# Nanobody mutations against acireductone dioxygenase

Target, acireductone dioxygenase from *Planoprotostelium fungivorum*: MKAQFMKSGENVSKEQLEKLGVDSWILDADRWEEEGKLDQICKQRGYNYKDEVDSRKMPDLRSKLDNFLVEHIHDDEEIRFILEGGGYFDVRDAKSNSDDWIRITVEKGDMIVLPPGIYHRFLPDDNMFFHVMRLFQGEPVWTPHNRSELTDQRKARLEYVKKYVEAN

Starting nanobody (both chains numbered sequentially): QVQLVESGGGLVQAGGSLRLSCAASRSDAILLLMGWYRQAPGKQRELVADITKNGSTNYADSVKGRFTIARDNAKNTAYLQMNSLKPEDTAVYYCNAISKDPDEVKLWGQGTQVTVSS

In silico complex, binder last:
């Protein structure tokens, strides 16, 4: 997994992403059951739901991409484990007043957790191919909240700002 | 800023052909996906065809076998060859692209009218 500031092209470290609330791991996408590391993460974090999304099996893929490309937040963590293919998670640099993006390139074996209230979007790669495991704590809620003045006032957004922008 | 410049629309009789072109205003733009949507009066905009940067194509069922999409990455230009045109193909055709540019990830052309007379 690689990350870069899009305006400067400077690399962004795993430790820098953690300061924004973004966590990541490298897992064995082919043998994750036998590896057991995914199960350990899920037990530690309370992730008890999982399903899979495969771009090759989505008849509504183009409609879904239109939604993924819009900058948004969720009220809950976004947890993704890349089984095949890849793409880009763009996240805002919460510490700066700039409109810059941090582009996180994900590929097979990458697991990423985006915190509640972080502004982000997803772009496909050159192949338009992603096969991902989605995880959740409890009953899943996939509803995005697109960037707006109203979304800026959501509890999850305000808590994100307090924890990751104002505390550091 | 990248603009999509469309051409090739017009009036044609049923059974005829047209070729649409869509060129990015900058050849250095990285476009992951290029394609066309169309919208007939009183209908929702629908996907017609698209093509990835690596050449994988996708077509609406209504145009398969009649329309061919192609792409010239060096010119950042997509082409839609429309053969065996029918009156139901009459619509405004909008070029669309997904860009790697963080400031403009989704691009639309101005639209070009295609009218197929019976």
């Amino acid at each position: 997994m690689k990350a870069q500031f899009m305006k400067s092209g400077e690399n962004v470290s795993k430790e820098q992403l953690e300061k924004l609330g973004v966590d990541s791991w490298i897992l064995d996408a082919d043998r994750w059951e036998e590896e057991g590391k995914l199960d350990q993460i899920c037990k530690q974090r309370g992730y008890n739901y999982k399903d899979e999304v495969d771009s090759r099996k989505m008849p509504d893929l183009r409609s879904k991409l239109d939604n993924f490309l819009v900058e948004h937040i969720h009220d809950d963590e976004e947890i993704r484990f890349i089984l095949e293919g890849g793409g880009y998670f763009d996240v805002r640099d919460a510490k700066s007043n700039s409109d810059d993006w941090i582009r996180i390139t994900v590929e097979k074996g990458d697991m990423i957790v985006l915190p509640p209230g972080i502004y982000h979007r997803f772009l496909p790669d050159d192949n338009m191919f992603f096969h991902v495991m989605r995880l959740f704590q409890g009953e899943p809620v996939w509803t995005p909240h697109n960037r707006s003045e109203l979304t800026d006032q959501r509890k999850a957004r305000l808590e994100y700002v307090k924890k990751y922008v104002e505390a550091n | 800023q990248v603009q999509l410049v469309e051409s090739g629309g017009g009036l044609v009789q049923a059974g005829g052909s047209l070729r649409l072109s869509c060129a990015a205003s900058r050849s250095d733009a990285i476009l992951l996906l290029m394609g066309w949507y169309r919208q007939a009066p009183g209908k929702q905009r629908e996907l017609v065809a698209d093509i990835t940067k690596n050449g994988s194509t996708n077509y609406a069922d209504s145009v398969k076998g009649r329309f061919t999409i192609a792409r010239d990455n060096a010119k950042n230009t997509a082409y839609l060859q429309m053969n065996s045109l029918k009156p139901e193909d009459t619509a405004v055709y909008y070029c669309n692209a997904i860009s790697k540019d963080p400031d403009e990830v989704k691009l639309w052309g101005q639209g070009t009218q295609v009218t197929v007379s019976s």

Every structure and binding outcome here is computed, not measured.

## Leu33Asp/Lys100Tyr

Is Leu33Asp/Lys100Tyr likely to make the nanobody stickier toward the target? No, likely far less sticky, so the starting design remains the incumbent, the best so far. In CDR1, Asp33 trades leucine's packing against target Arg62 for a salt bridge and also meets Met128. In CDR3, Tyr100 packs against target Tyr88 and Arg103 but loses lysine's hydrogen bond to Tyr88. Either mutation could be responsible.

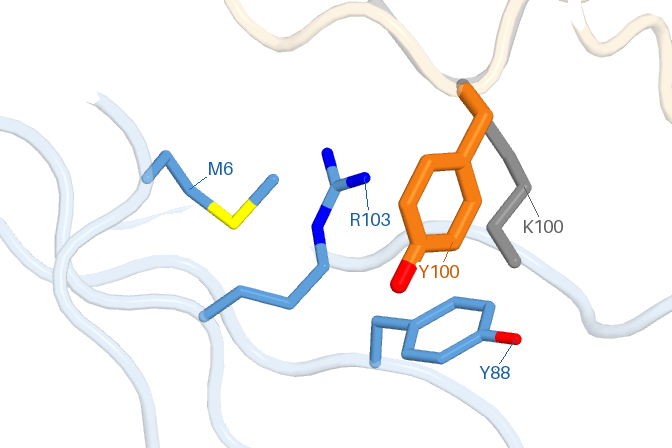
Lys100Tyr near target Met6, Tyr88 and Arg103, with the old side chain gray, the new one orange and target residues blue. These views use one predicted model apiece and draw its polar contacts as dashes; some don't hold up in repeat predictions, and the text doesn't count them.

## Lys106Gln

Can the Lys106Gln variant out-bind the incumbent? No, it is predicted to tie and is set aside. This CDR3 position gives up its salt bridge to target Asp66 and hydrogen-bonds to Arg62 instead, as do binder Tyr37 and Asn96. The new bonds may offset the lost charge pair.

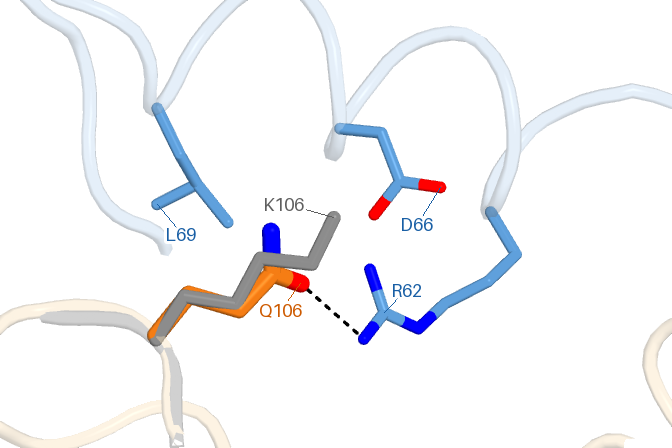
Lys106Gln with target Arg62, Asp66 and Leu69.

## Leu32Ile/Asp103Glu

What does Leu32Ile/Asp103Glu do to binding? It strengthens predicted binding, and this variant becomes the incumbent. In CDR1, Leu32 lay against target Asp126, whereas Ile32 rests on Pro124 and Met128, more natural partners for a hydrocarbon side chain. In CDR3, Asp103 had no stable contact and Glu103 only grazes target Trp101. Binder Lys100 also gains a salt bridge to Asp126, and Val105 reaches Leu69. The contacts point toward Ile32, but neither mutation is tested alone.

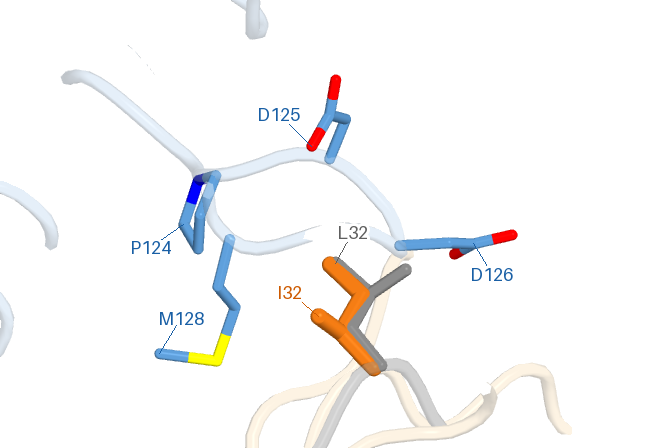
Leu32Ile with target Pro124, Asp125, Asp126 and Met128.

## Lys106Gln with Ile32/Glu103

Is Lys106Gln an upgrade over the new incumbent? No, it is a sideways move in predicted binding and is not kept. The salt bridge to target Asp66 gives way to light contact with Arg62, Asp66 and Leu69. Binder Tyr37 and Asn96 again hydrogen-bond to Arg62, perhaps compensating.

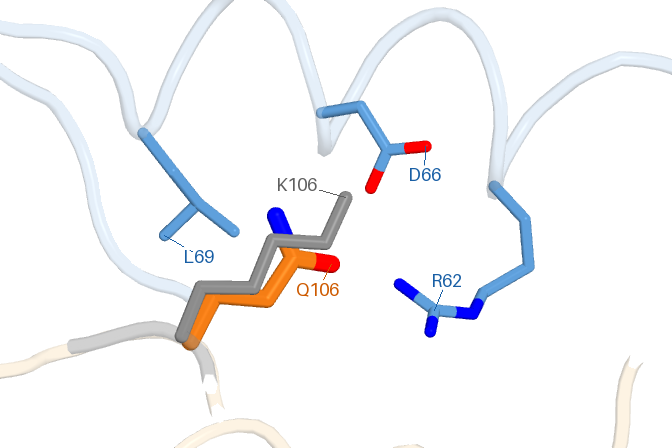
Lys106Gln beside target Arg62, Asp66 and Leu69.

## Ser56Arg

Is Ser56Arg good or bad for predicted binding? Neither, so the incumbent stays. Ser56 in CDR2 has no lasting contact with the target, while the longer arginine hydrogen-bonds to the backbone of target Asn127. That bond may barely repay the cost of immobilizing a flexible side chain.

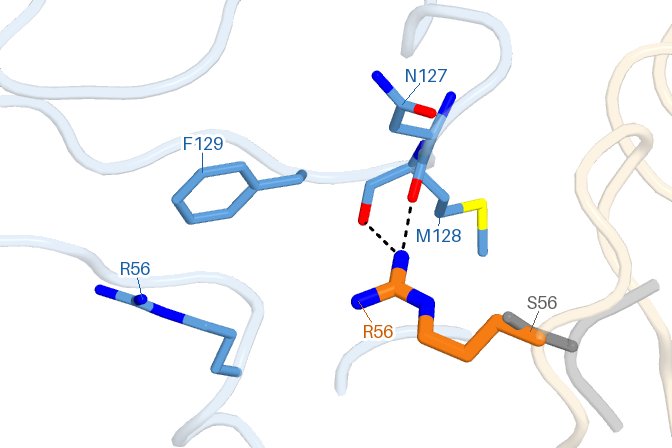
Binder Ser56Arg with target Arg56, Asn127, Met128 and Phe129.

## Thr52Ile

Does the Thr52Ile variant bind more tightly than the incumbent? Yes, it is predicted to, and it takes over. Thr52 in CDR2 packs against target Met128, and Ile52 covers Asn127 as well. Replacing a hydroxyl with a larger hydrocarbon group plausibly suits the greasy methionine. Binder Ile32 leaves Met128, but Lys53 gains a salt bridge to target Asp126 and Asn58 settles against Arg62.

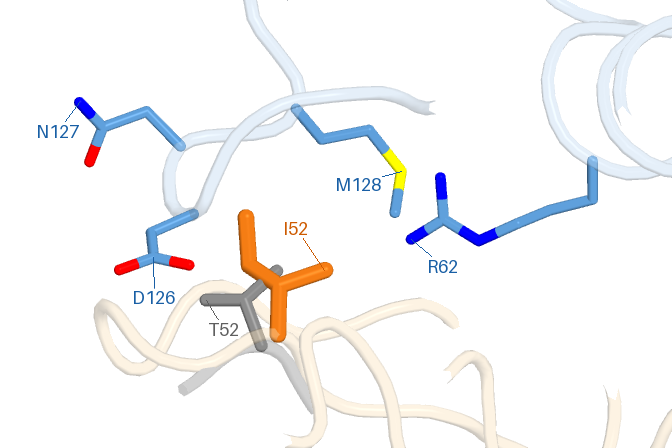
Thr52Ile with target Arg62, Asp126, Asn127 and Met128.

## Ile32Arg

Is Ile32Arg likely to make the nanobody stickier? No, likely far less sticky, and Ile32 stays. Isoleucine sits against target Pro124, whereas the arginine variant cannot be placed reliably on the target. Despite the aspartates nearby, a long, charged side chain may not fit here, though no dependable contacts are available to confirm that.

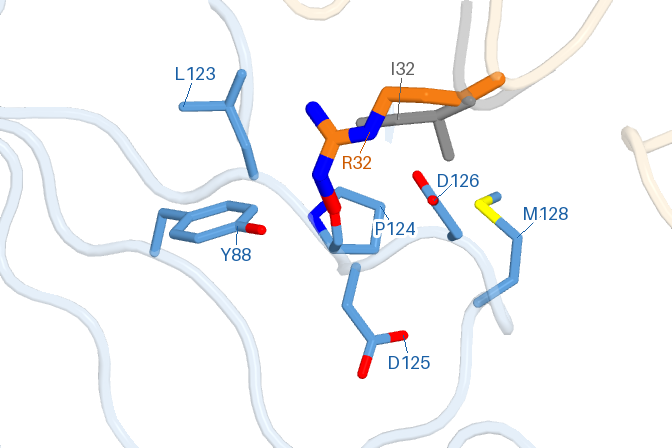
Ile32Arg with target Tyr88, Leu123, Pro124, Asp125, Asp126 and Met128.

## Asp50Glu/Pro102Arg

Can the Asp50Glu/Pro102Arg variant out-bind the incumbent? No, it falls short in the prediction and is dropped. Glu50 in CDR2 preserves aspartate's packing and salt bridge with target Arg62. In CDR3, Pro102 packs against target Met6 and Trp101 and makes a backbone hydrogen bond to Arg121, but Arg102 merely brushes Arg121. Losing the proline looks the likelier cause, and a new salt bridge from binder Glu103 to target Arg92 does not rescue the pair.

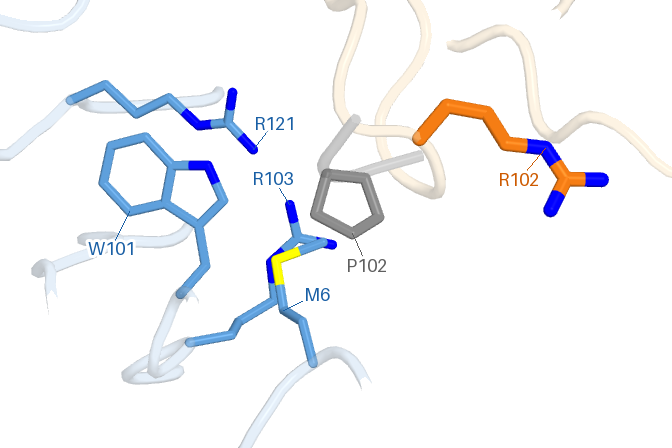
Pro102Arg with target Met6, Trp101, Arg103 and Arg121.

## Lys106Gln with Ile32/Ile52/Glu103

What does Lys106Gln do to binding now? Nothing notable: predicted binding holds steady, and the incumbent stays. Glutamine exchanges the salt bridge to target Asp66 for a hydrogen bond to Arg62. Binder Tyr37 and Asn96 engage that arginine, while Asp50 and Asn58 stop packing against it. The repeated ties suggest that lysine's charge is dispensable.

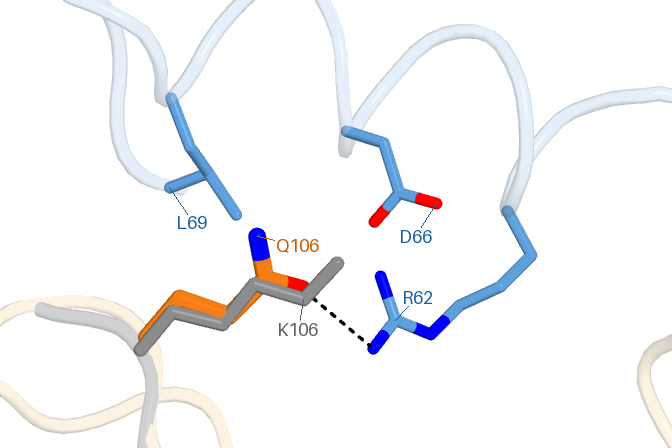
Lys106Gln near target Arg62, Asp66 and Leu69.

## Lys106Trp

Is Lys106Trp an upgrade over the incumbent? Yes, it is a predicted upgrade and is carried forward. In place of the salt bridge, tryptophan hydrogen-bonds to target Asp66 and packs against Leu65 and Leu69 on the same helix. Its broad ring probably succeeds by covering the leucines while still offering the aspartate a donor. Binder Ile98 also gains packing with Leu65, Leu47 with Arg62, and Ile32 with Asp126.

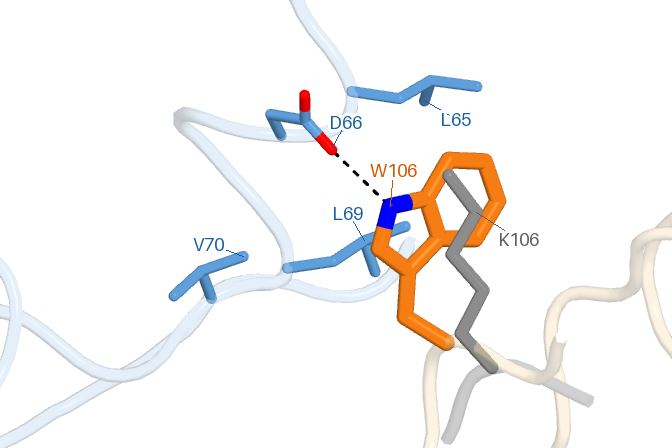
Lys106Trp with target Leu65, Asp66, Leu69 and Val70.

## Ser99Val

Is Ser99Val good or bad for predicted binding? Very bad, so it is discarded. Ser99 in CDR3 only skims target Leu123, yet the valine variant has no trustworthy modelled position on the target. The contacts do not explain this. A branched side chain may disturb the shape of the loop.

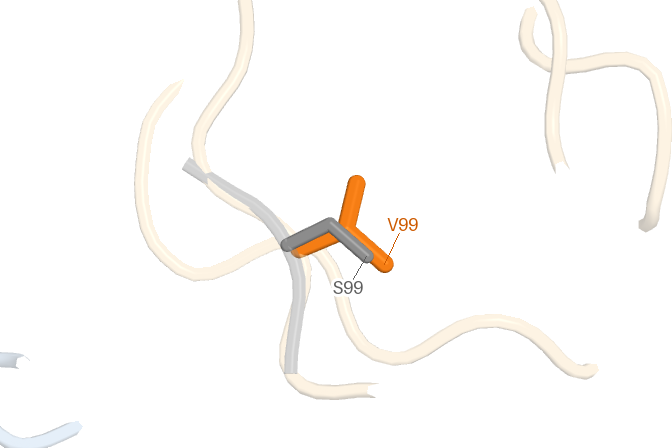
Ser99Val, with the variant overlaid on the earlier design's pose and no target residue near enough to draw.

## Lys100Gly

Does the Lys100Gly variant bind more tightly than the incumbent? No, it is predicted to bind far less tightly, and lysine stays. Lys100 packs against and hydrogen-bonds to target Tyr88 while pairing its charge with Asp126. Glycine retains only the backbone hydrogen bond to target Arg103. Binder Ile32 and Asn54 lose contacts too, suggesting that the lysine anchors the neighboring loops.

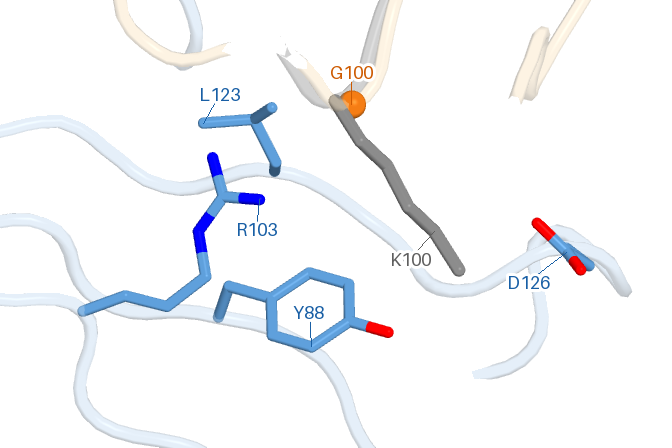
Lys100Gly with target Tyr88, Arg103, Leu123 and Asp126.

## Ile32Ala/Asn54Gln

Is Ile32Ala/Asn54Gln likely to make the nanobody stickier? No, likely much less sticky, and the incumbent stays. Ile32 fits against target Pro124 and Asp126, while the small alanine hardly reaches Asp125 and Asp126. In CDR2, Gln54 keeps asparagine's hydrogen bond to target Asn127 and adds packing against Asp126. Lost bulk at position 32 is the more plausible cause, although it is not isolated.

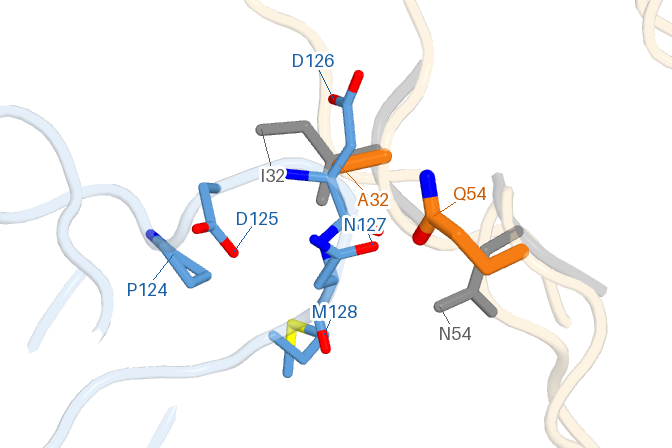
Ile32Ala/Asn54Gln with target Pro124, Asp125, Asp126, Asn127 and Met128.

## Ile32Leu/Ile52Ala

Can the Ile32Leu/Ile52Ala variant out-bind the incumbent? No, it is predicted to fall far short and is dropped. Leu32 keeps target Asp126 but misses Pro124. Ala52 leaves Asn127 and scarcely meets Met128, and binder Asn54 loses its hydrogen bond to Asn127. Both mutations loosen the packing on this target loop, so both may contribute.

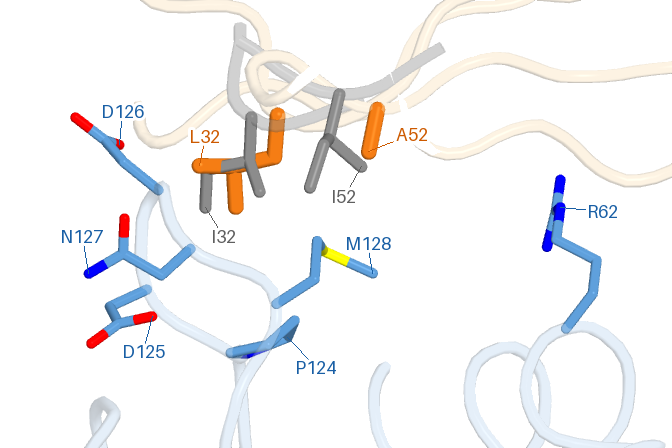
Ile32Leu/Ile52Ala with target Arg62, Pro124, Asp126, Asn127 and Met128.

## Ile52Val/Ser99Thr

What does Ile52Val/Ser99Thr do to binding? It weakens predicted binding, so neither mutation is kept. Val52 still packs against target Asn127 and Met128, and Thr99 skims Leu123 as serine does. Elsewhere, binder Ile32 leaves target Asp126 and Trp106 loses its hydrogen bond to Asp66. The smaller valine or the branching at position 99 could shift the fit, but the contacts cannot tell which.

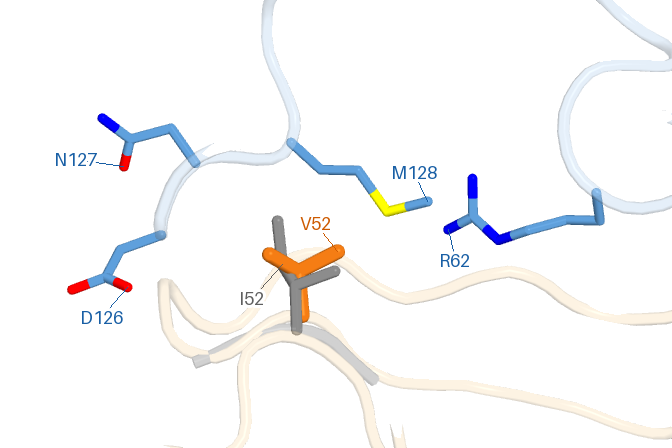
Ile52Val with target Arg62, Asp126, Asn127 and Met128.

## Ile32His

Is Ile32His an upgrade over the incumbent? No, it is a predicted downgrade, and isoleucine stays. Histidine leaves target Pro124 and lies against Asp125 and Asp126. CDR2 loosens too: Ile52 loses target Met128, Lys53 its salt bridge to Asp126, and Asn54 its hydrogen bond to Asn127. A flat, polar ring seems to seat this region less well.

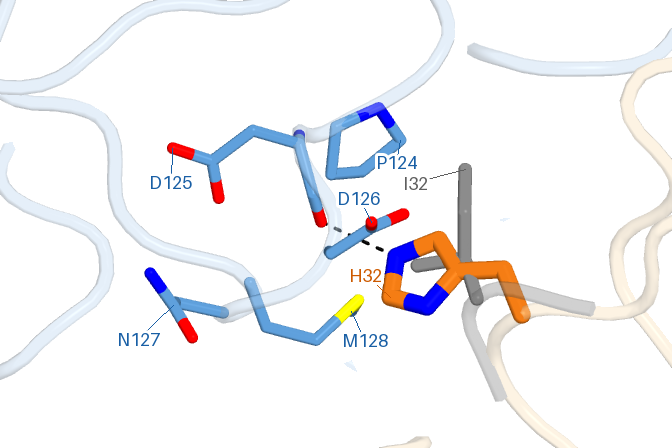
Ile32His with target Pro124, Asp125, Asp126, Asn127 and Met128.

## Ile32Thr/Asp50Tyr

Is Ile32Thr/Asp50Tyr good or bad for predicted binding? Very bad, and the incumbent stays. Thr32 holds target Pro124 but loses Asp126. Tyr50 still packs against target Arg62 but, being uncharged, cannot keep the salt bridge. Binder Ile98 and Trp106 also come off target Leu65. New hydrogen bonds from binder Tyr37 and Asn96 appear not to compensate, and either mutation may drive the loss.

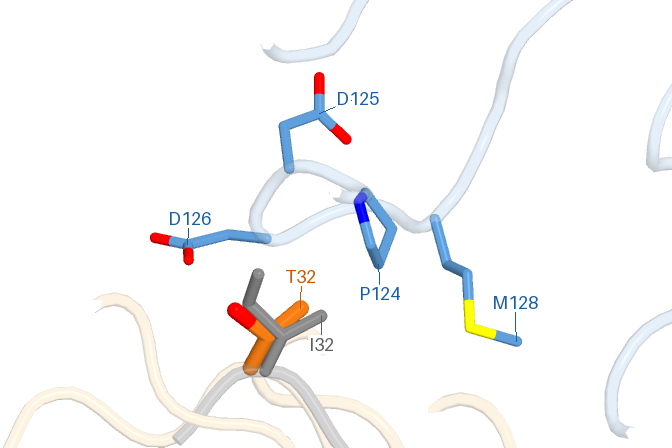
Ile32Thr with target Pro124, Asp125, Asp126 and Met128.

## Pro102Asp

Does the Pro102Asp variant bind more tightly than the incumbent? No, far less tightly in the prediction, so proline stays. Its packing against target Met6 and Trp101 and its backbone hydrogen bond to Arg121 disappear, and aspartate finds no stable partner. The nanobody shifts, gaining a salt bridge from its Arg45 to target Asp66 but losing the one from Lys100 to Asp126. Proline probably supplies both a nonpolar surface and a stiff loop.

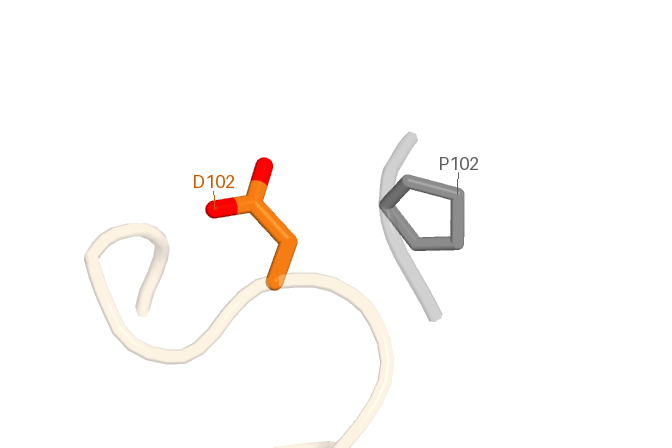
Pro102Asp, with the old binder overlaid on the new pose and no target residue near enough to draw.

## What this target wants from a binder

The best design carries Leu32Ile/Thr52Ile/Asp103Glu/Lys106Trp. It has a confidently modelled interface and is predicted to bind far better than the start.

Final sequence: QVQLVESGGGLVQAGGSLRLSCAASRSDAILILMGWYRQAPGKQRELVADIIKNGSTNYADSVKGRFTIARDNAKNTAYLQMNSLKPEDTAVYYCNAISKDPEEVWLWGQGTQVTVSS

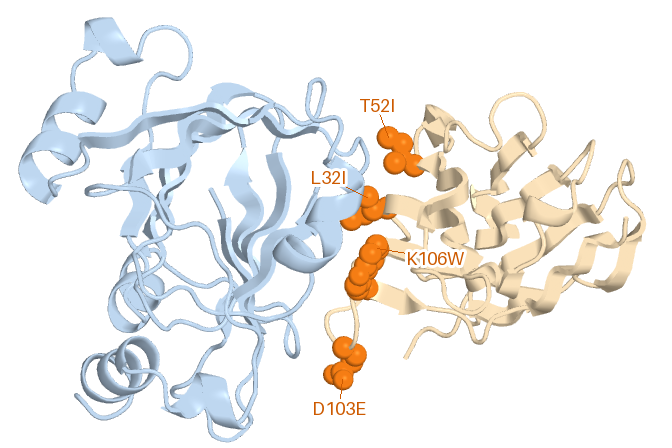
The whole final complex, with the target pale blue, the binder pale orange and side chains that differ from the start as orange spheres.

The predictions favor isoleucine at binder positions 32 and 52, gripping the target stretch from Pro124 to Met128, with Lys53 and Asn54 supplying polar partners for Asp126 and Asn127. Position 106 does best with tryptophan, which joins binder Ile98 and Val105 over the target's helical leucines while hydrogen-bonding to Asp66. The predictions also favor keeping Lys100 between target Tyr88 and Asp126, Pro102 against Met6 and Trp101, and probably an acidic residue at 50 facing Arg62.

They argue against arginine or histidine at 32, charge at 102 and removal of the side chain at 100. Shrinking 32 or 52 also looks costly, though only in paired mutations. Branching at 99 looks risky even though Ser99 hardly meets the target. New polar contacts alone, as with binder Arg56 or Gln106, bring no predicted gain, whereas well-fitted nonpolar packing that preserves the polar anchors does.